Substitutions in an antibody Fv against a DUF2188 domain-containing protein

The target was a DUF2188 domain-containing protein from unclassified Okeania: MSDPNYIKKQAIRMQSAQHPKAKEDAGWRILSNADEPGLSDDGTLTQKQMQKAESIAREALKDA

The starting Fv, with heavy (H:) and light (L:) chains each numbered sequentially, was: VH: EVQLVQSGAEVKKPGESLKISCKGSGYTSYRLLFGWVRQMPGKGLEWMGIIYLSDSDTRYSPSFQGQVTISADKSITTAYLQWSSLKASDTAMYYCARVVPLGSEYLAYWGQGTLVTVSS VL: DIVMTQTPLSSPVTLGQPASISCRSSQSLVSKAGNNHLSWLQQRPGQPPRLLIYKASNRFSGVPDRFSGSGAGTDFTLKISRVEAEDVGVYYCMQSRQGPPTFGGGTKVEIK

Co-folded model of the target and the binder:
Amino acid sequence: MSDPNYIKKQAIRMQSAQHPKAKEDAGWRILSNADEPGLSDDGTLTQKQMQKAESIAREALKDA
Amino acid sequence: EVQLVQSGAEVKKPGESLKISCKGSGYTSYRLLFGWVRQMPGKGLEWMGIIYLSDSDTRYSPSFQGQVTISADKSITTAYLQWSSLKASDTAMYYCARVVPLGSEYLAYWGQGTLVTVSS
Amino acid sequence: DIVMTQTPLSSPVTLGQPASISCRSSQSLVSKAGNNHLSWLQQRPGQPPRLLIYKASNRFSGVPDRFSGSGAGTDFTLKISRVEAEDVGVYYCMQSRQGPPTFGGGTKVEIK
């Protein structure tokens, strides 16, 4: 389910995350909201998926 | 096996508070998203809101924002729906559903429903 | 919010004959990944809803193959190839493309 405001919320959380797990969780929610294939139900991201989540987050915050 | 078990039926008077629950079991993922759905007598389905159990991140449908509180206790895999002051128009069946955003089964798992009756 | 319009409101059907239910959305339900985020739910009398079809055309586990979904964009159809007595109930489409999720008004399938 896509929600641009929710993606921005998670992007802010990703940038402010103090723990690697919290950053990964924000990235996972971004990719899930963007309907990205191949996500795991256990919430782990590959390095490639994490890089994609970070790219989406940067783009979302550019328009803020 | 995923199961969602809701608290029992409630009969209340206008102005009373109420908190109903939805307990999940059989989950293999900590990515738990619960939704609440209202069905007024003889009517269709309405989304009320969605909550992530892990951090209680909550989103309300606009017509329910400020009208109910959705909360969670992740230690017992439970979501809650709460009214501070019930109205007769709150009489409805309330369903919880597991939201599965990944790829396969959006709303695949539903609770049995909690009937809330509010009358003088 | 995305408005979901279902037709017909009621569908009386003879046992063994097909039924077809239409759902139209006020905005496209297709994502950048090419998925149509439309689900079909069945609610039998006195029961909670259950998932039949997700992403417009995928049958959920345990759903008989007489149920099929089709369509894309803004126009979607649920078909029951041969209606059985157990198929009596109300059918809802639901979009999950954009928050908040929204439902169609429902279509009552009944045996005539």
């Amino acid at each position: 389910m896509s929600d641009p405001n929710y993606i921005k919320k998670q992007a802010i959380r990703m940038q402010s995350a103090q723990h690697p797990k919290a950053k990964e969780d924000a990235g996972w929610r971004i990719l899930s909201n963007a309907d990205e294939p191949g996500l795991s139900d256990d919430g782990t991201l590959t390095q490639k998926q994490m890089q994609k989540a970070e790219s989406i987050a940067r783009e979302a915050l550019k328009d803020a | 096996e995923v199961q969602l078990v809701q608290s029992g039926a409630e009969v209340k008077k206008p102005g009373e508070s109420l908190k109903i629950s939805c307990k999940g079991s059989g989950y293999t993922s900590y990515r738990l998203l619960f939704g609440w759905v209202r069905q007024m007598p003889g009517k269709g389905l309405e989304w009320m809101g969605i909550i992530y159990l892990s951090d209680s991140d909550t989103r309300y449908s606009p017509s329910f924002q400020g009208q109910v509180t959705i909360s969670a206790d992740k230690s017992i895999t439970t979501a809650y729906l709460q009214w501070s002051s019930l109205k007769a128009s709150d009489t409805a069946m309330y369903y919880c559903a597991r939201v599965v955003p990944l790829g396969s089964e959006y709303l695949a798992y539903w609770g049995q429903g909690t009937l809330v009756t509010v009358s003088s | 919010d995305i408005v979901m319009t279902q037709t017909p409101l009621s569908s009386p059907v003879t046992l063994g004959q097909p039924a077809s239910i239409s759902c139209r959305s006020s905005q496209s339900l297709v994502s950048k990944a090419g998925n149509n985020h439309l689900s079909w739910l069945q609610q039998r009398p006195g029961q909670p809803p259950r998932l039949l079809i997700y992403k417009a055309s995928n049958r959920f586990s345990g759903v008989p193959d007489r149920f099929s979904g089709s369509g894309a964009g803004t126009d979607f159809t649920l078909k029951i190839s041969r209606v059985e007595a157990e198929d009596v109930g109300v059918y809802y489409c639901m979009q999950s493309r954009q928050g908040p999720p929204t439902f169609g008004g429902g279509t009552k399938v009944e045996i005539k």

Every structure and binding outcome described here was predicted by computer rather than measured.

With H:Y52P, H:R59Y and L:P101S in place, the binder was predicted to underperform the starting design. The first two lay in CDR-H2 and the third in CDR-L3. Neither Fv could be placed reliably on the target, so no contacts explained the decline.

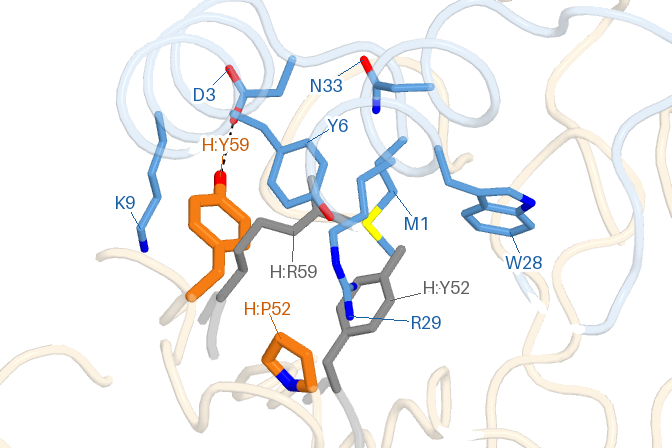
H:R59Y and H:Y52P near target Y6, R29 and N33, with old side chains gray, new ones orange and target residues blue. Throughout, dashed lines are the polar contacts of just the one model drawn; the discussion ignores those that don't recur across predictions.

Following H:D57A, H:L102V and L:Q98E, the modelled complex showed impaired binding. These removed a charge from CDR-H2, shortened a CDR-H3 side chain and added a charge to CDR-L3, but their effects could not be separated.

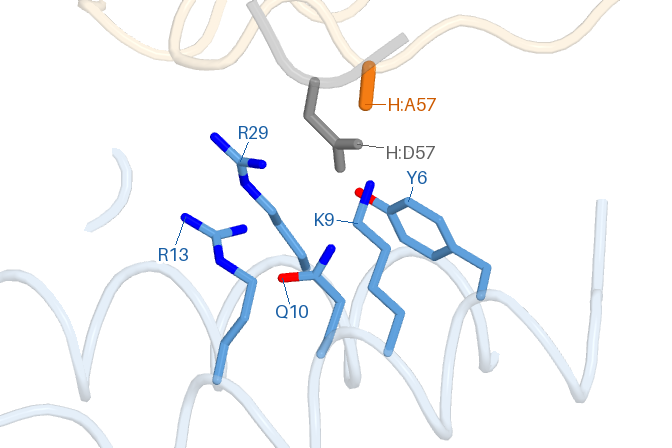
H:D57A with target Y6, K9, Q10, R13 and R29.

On the next prediction, H:D55T, H:Y106F and L:G99F would make binding weaker. The changes spanned CDR-H2, CDR-H3 and CDR-L3, and with the binding mode still uncertain, none could be singled out.

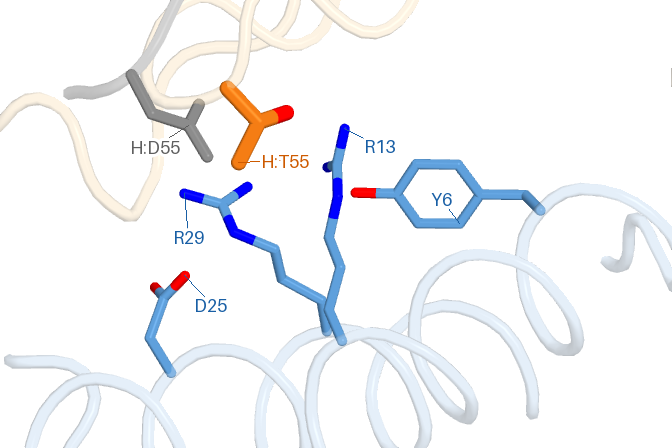
H:D55T with target Y6, R13, D25 and R29.

Given L:H37Y alone, the binder was expected to bind the target worse. The larger ring in CDR-L1 left the Fv without a well-defined position.

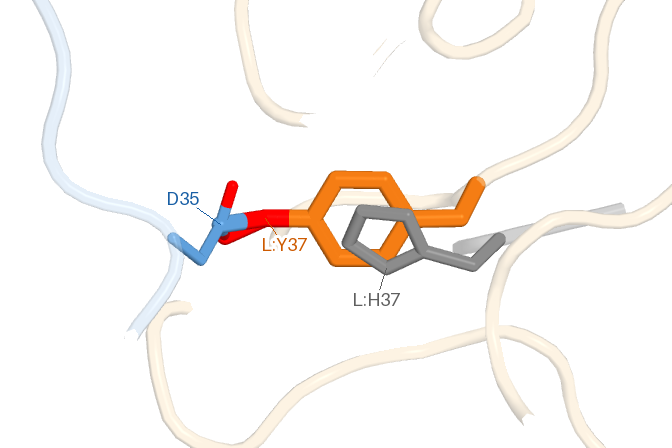
L:H37Y with target D35.

With H:Y52R installed, the Fv was computed to be an inferior binder. Exchanging a CDR-H2 aromatic ring for a positive charge also yielded no trustworthy contacts.

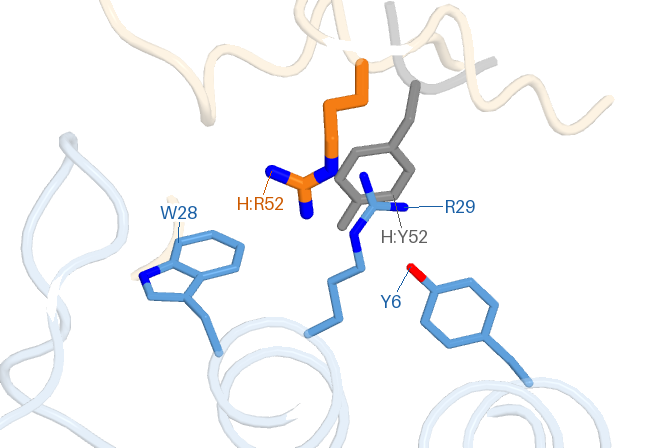
H:Y52R with target Y6, W28 and R29.

Carrying H:R31E, the binder fell short of the starting design in the prediction. This charge reversal in CDR-H1 left the interface unresolved, and the starting sequence remained the working design.

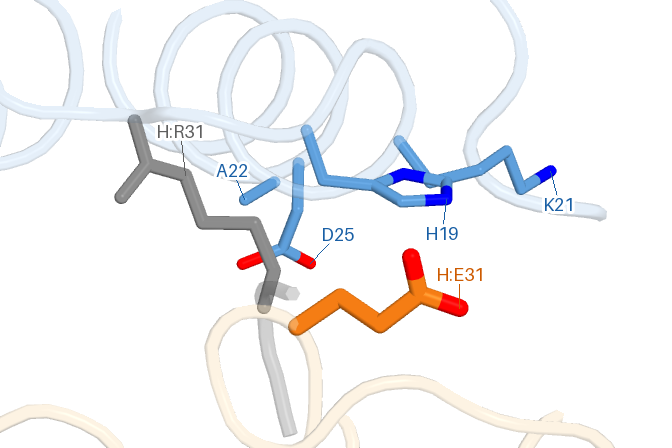
H:R31E with target H19, K21, A22 and D25, the old binder overlaid on the new pose.

Following H:Y30R, the complex showed greatly improved predicted binding. The Fv now took up a definite position, in which the new CDR-H1 arginine formed salt bridges with E24 and D25 on a target helix. It also lay against target K21, despite their like charges. Pairing with neighbouring carboxylates, whose charge tyrosine could not balance, probably outweighed that repulsion. This variant became the working design.

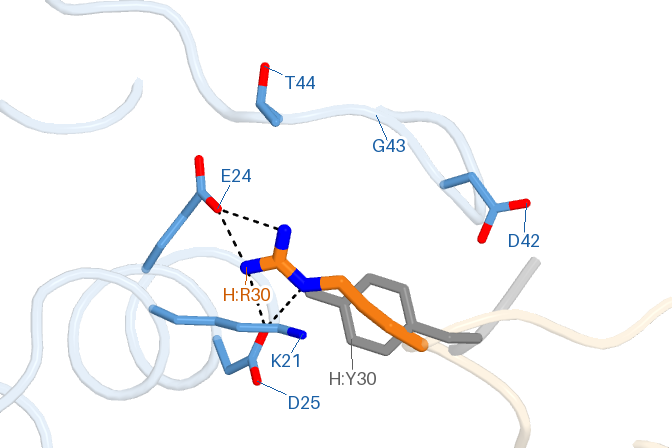
H:Y30R with target K21, E24 and D25.

As modelled, L:S96I would make binding much weaker. The CDR-L3 serine had only grazed target M1, and isoleucine made similarly marginal contact with target M1 and S2. Elsewhere, H:Y27 lost its hydrogen bond to target D42 and H:R30 its salt bridge to target E24. The branched side chain may have shifted how the Fv sat, since the local contacts did not explain so large a loss.

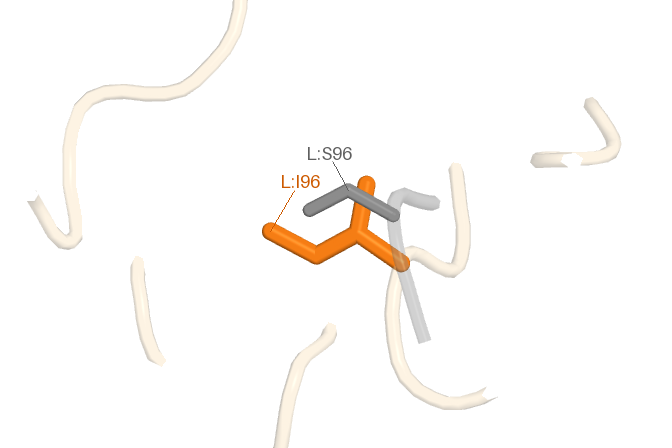
L:S96I, with no target residue near enough to draw.

If given H:D57Y, the binder was expected to bind far worse. This CDR-H2 aspartate had formed salt bridges with target K9, R13 and R29 and hydrogen bonds with target Y6 and Q10. With tyrosine, the Fv could no longer be placed reliably. A compact carboxylate suited that basic cluster, and a bulky neutral ring presumably could not stand in for it.

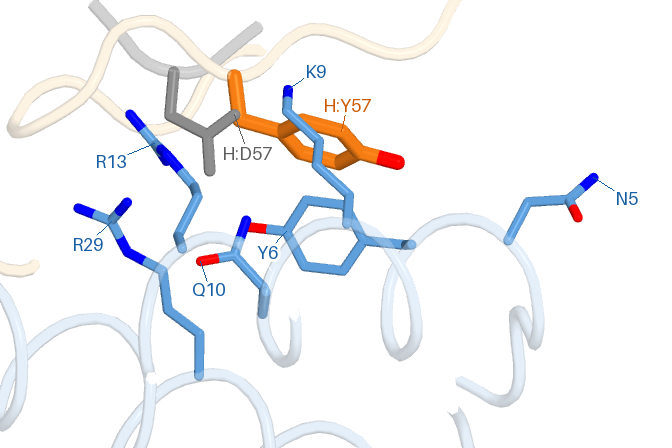
H:D57Y with target Y6, K9, Q10, R13 and R29, the variant overlaid on the earlier design's pose.

With H:R30E installed, the Fv was predicted to be a far inferior binder. Where arginine had paired with target E24 and D25, glutamate left no dependable binding mode, plausibly because those acids repelled it. Of the aromatic, basic and acidic residues tried here, only the basic one supported a defined complex.

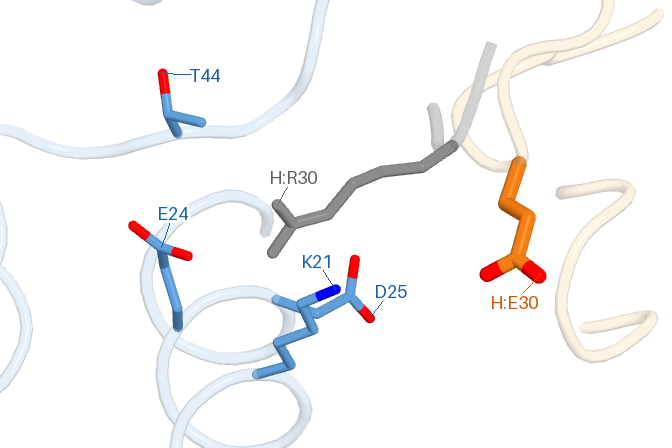
H:R30E with target K21, E24, D25 and T44.

With H:P101N in place, the modelled binder underperformed the working design. Both proline and asparagine at this CDR-H3 position rested against target W28, so the contacts did not explain the difference. A polar amide may have been a poorer partner for the indole than a nonpolar ring.

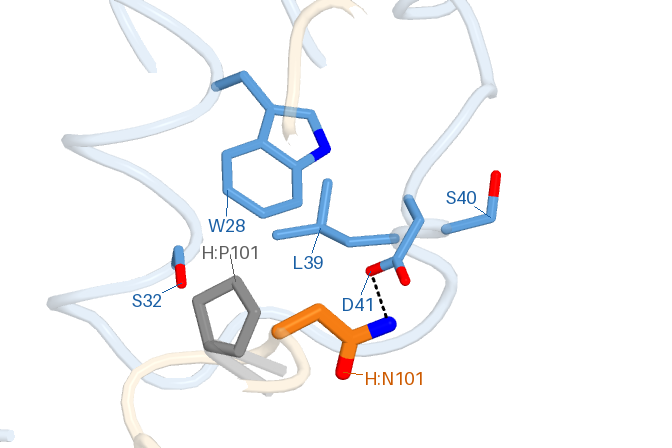
H:P101N with target W28, S32 and L39.

After H:R31N, the computed complex showed severely impaired binding. The CDR-H1 arginine had formed a salt bridge with target D25, leaned on target W28 and D41, and hydrogen-bonded to the backbone of target G43. Asparagine kept only the tryptophan contact, and hydrogen bonds from H:Y27 to target D42 and from L:G99 to target S2 also disappeared. The short polar side chain apparently could not hold the target loop.

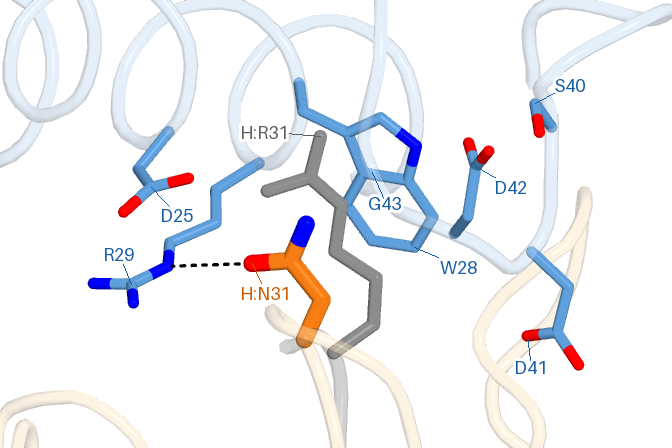
H:R31N with target D25, W28, D41 and G43.

According to the prediction, L:G99F would make binding stronger. Glycine in CDR-L3 had offered only a backbone hydrogen bond with target S2. Phenylalanine preserved it and added packing against target M1 and D3, probably burying more of the N-terminus. The same substitution had belonged to a losing combination in the third trial, before H:Y30R, which showed how a group's result could mislead about one member. L:G99F joined the working design.

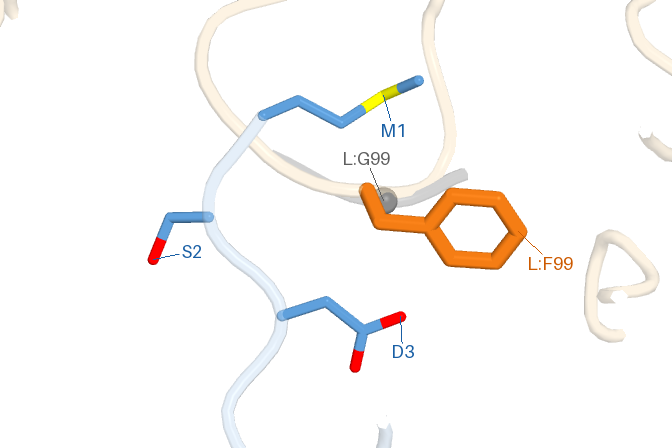
L:G99F with target M1, S2 and D3.

Given H:R31L, L:H37Y and L:Q98N, the binder was expected to bind worse. Leucine gave up the salt bridge to target D25 but packed against target W28, D41, D42 and G43. In CDR-L1, histidine had hydrogen-bonded to target D35, whereas tyrosine found no steady partner, although L:K32 gained contacts with target A34 and D35. L:N98 settled against target M1, which glutamine had only brushed. Elsewhere, H:R98, H:P101 and H:E105 lost polar links to target D41, S32 and M1, respectively. L:H37Y had also fared poorly alone, making it a suspect, but this trial did not isolate it.

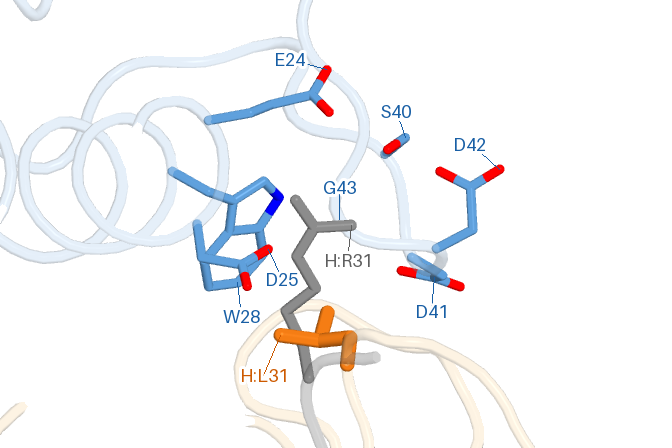
H:R31L with target D25, W28, D41, D42 and G43.

With H:P101S installed, the Fv was modelled as an inferior binder. Serine still touched target W28 but lacked the backbone hydrogen bond to target S32 that proline made in this working design. Neighbouring H:L102 came away from target W28 and L39, and H:R30 from its packing with target K21, although H:Y52 gained contact with the tryptophan. Like asparagine, serine suggested that small polar residues suited this position poorly.

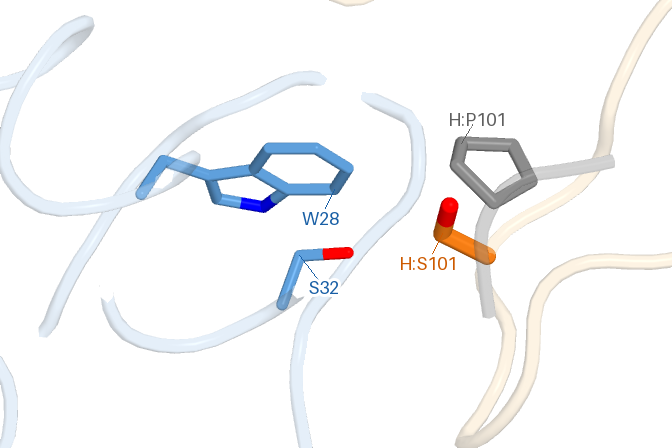
H:P101S with target W28 and S32.

With H:R31L, H:P101F and L:R97T in place, the binder was predicted to outperform the working design. H:L31 packed against target W28, D41 and D42, without arginine's salt bridge or hydrogen bond. H:F101 lost proline's backbone hydrogen bond but spread across target W28, S32 and L39, while L:T97 retained the backbone bond to target S2. Hydrogen bonds formed from H:R59 to target N33 and from H:S104 to target M1.

Against those gains, H:S54, H:R98 and H:L102 lost contacts with target R29, D41 and W28, respectively, and H:D55 approached the like-charged target D25. Broader nonpolar cover around the tryptophan may have outweighed these costs, though no single substitution could be credited. All three were carried forward.

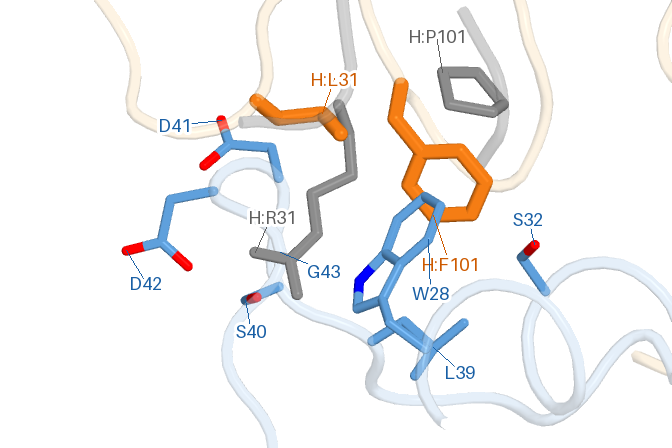
H:R31L and H:P101F with target W28, S32, L39, D41 and D42.

Following L:T97I, the complex showed essentially unchanged predicted binding. This CDR-L3 position bonded to target S2 through its backbone whether it held arginine, threonine or isoleucine, which probably explained its tolerance. L:K32 gained a hydrogen bond to target A34 and L:S96 packed against target M1, while H:S104 lost its bond to that methionine. The working design kept threonine.

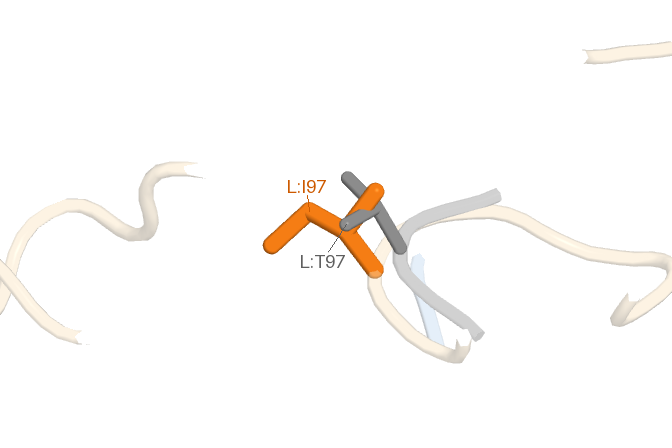
L:T97I, with no target residue near enough to draw.

The best design overall carried H:Y30R, H:R31L, H:P101F, L:R97T and L:G99F, had a confidently modelled interface, and was predicted to bind far better than the start: VH: EVQLVQSGAEVKKPGESLKISCKGSGYTSRLLLFGWVRQMPGKGLEWMGIIYLSDSDTRYSPSFQGQVTISADKSITTAYLQWSSLKASDTAMYYCARVVFLGSEYLAYWGQGTLVTVSS VL: DIVMTQTPLSSPVTLGQPASISCRSSQSLVSKAGNNHLSWLQQRPGQPPRLLIYKASNRFSGVPDRFSGSGAGTDFTLKISRVEAEDVGVYYCMQSTQFPPTFGGGTKVEIK

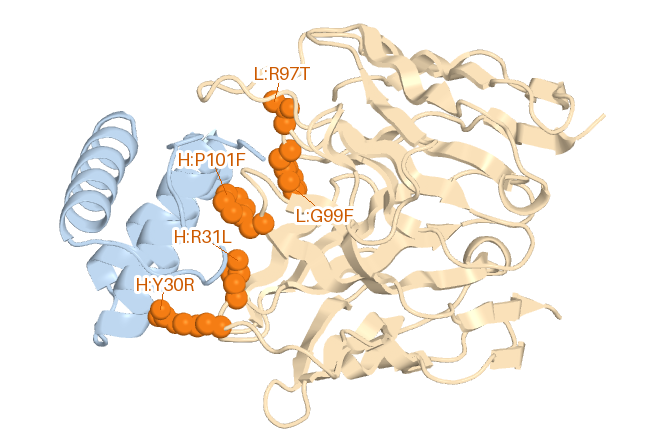
The final complex, with the target pale blue, the binder pale orange and side chains that differ from the start as orange spheres.

Against this target, the predictions favored complementary charges at two sites. One was arginine at H:30, facing target E24. The other was aspartate at H:57, facing target K9, R13 and R29 with support from H:D55. They also favored nonpolar side chains: leucine at H:31 and phenylalanine at H:101, as part of a combination around target W28 and the nearby loop, and phenylalanine at L:99 against target M1 and D3. Backbone hydrogen bonds from L:97 and L:99 held target S2, leaving some freedom in the side chain at L:97. The predictions argued against an acid or tyrosine at H:30, tyrosine at H:57 or L:37, short polar residues at H:31 or H:101, and branched bulk at L:96.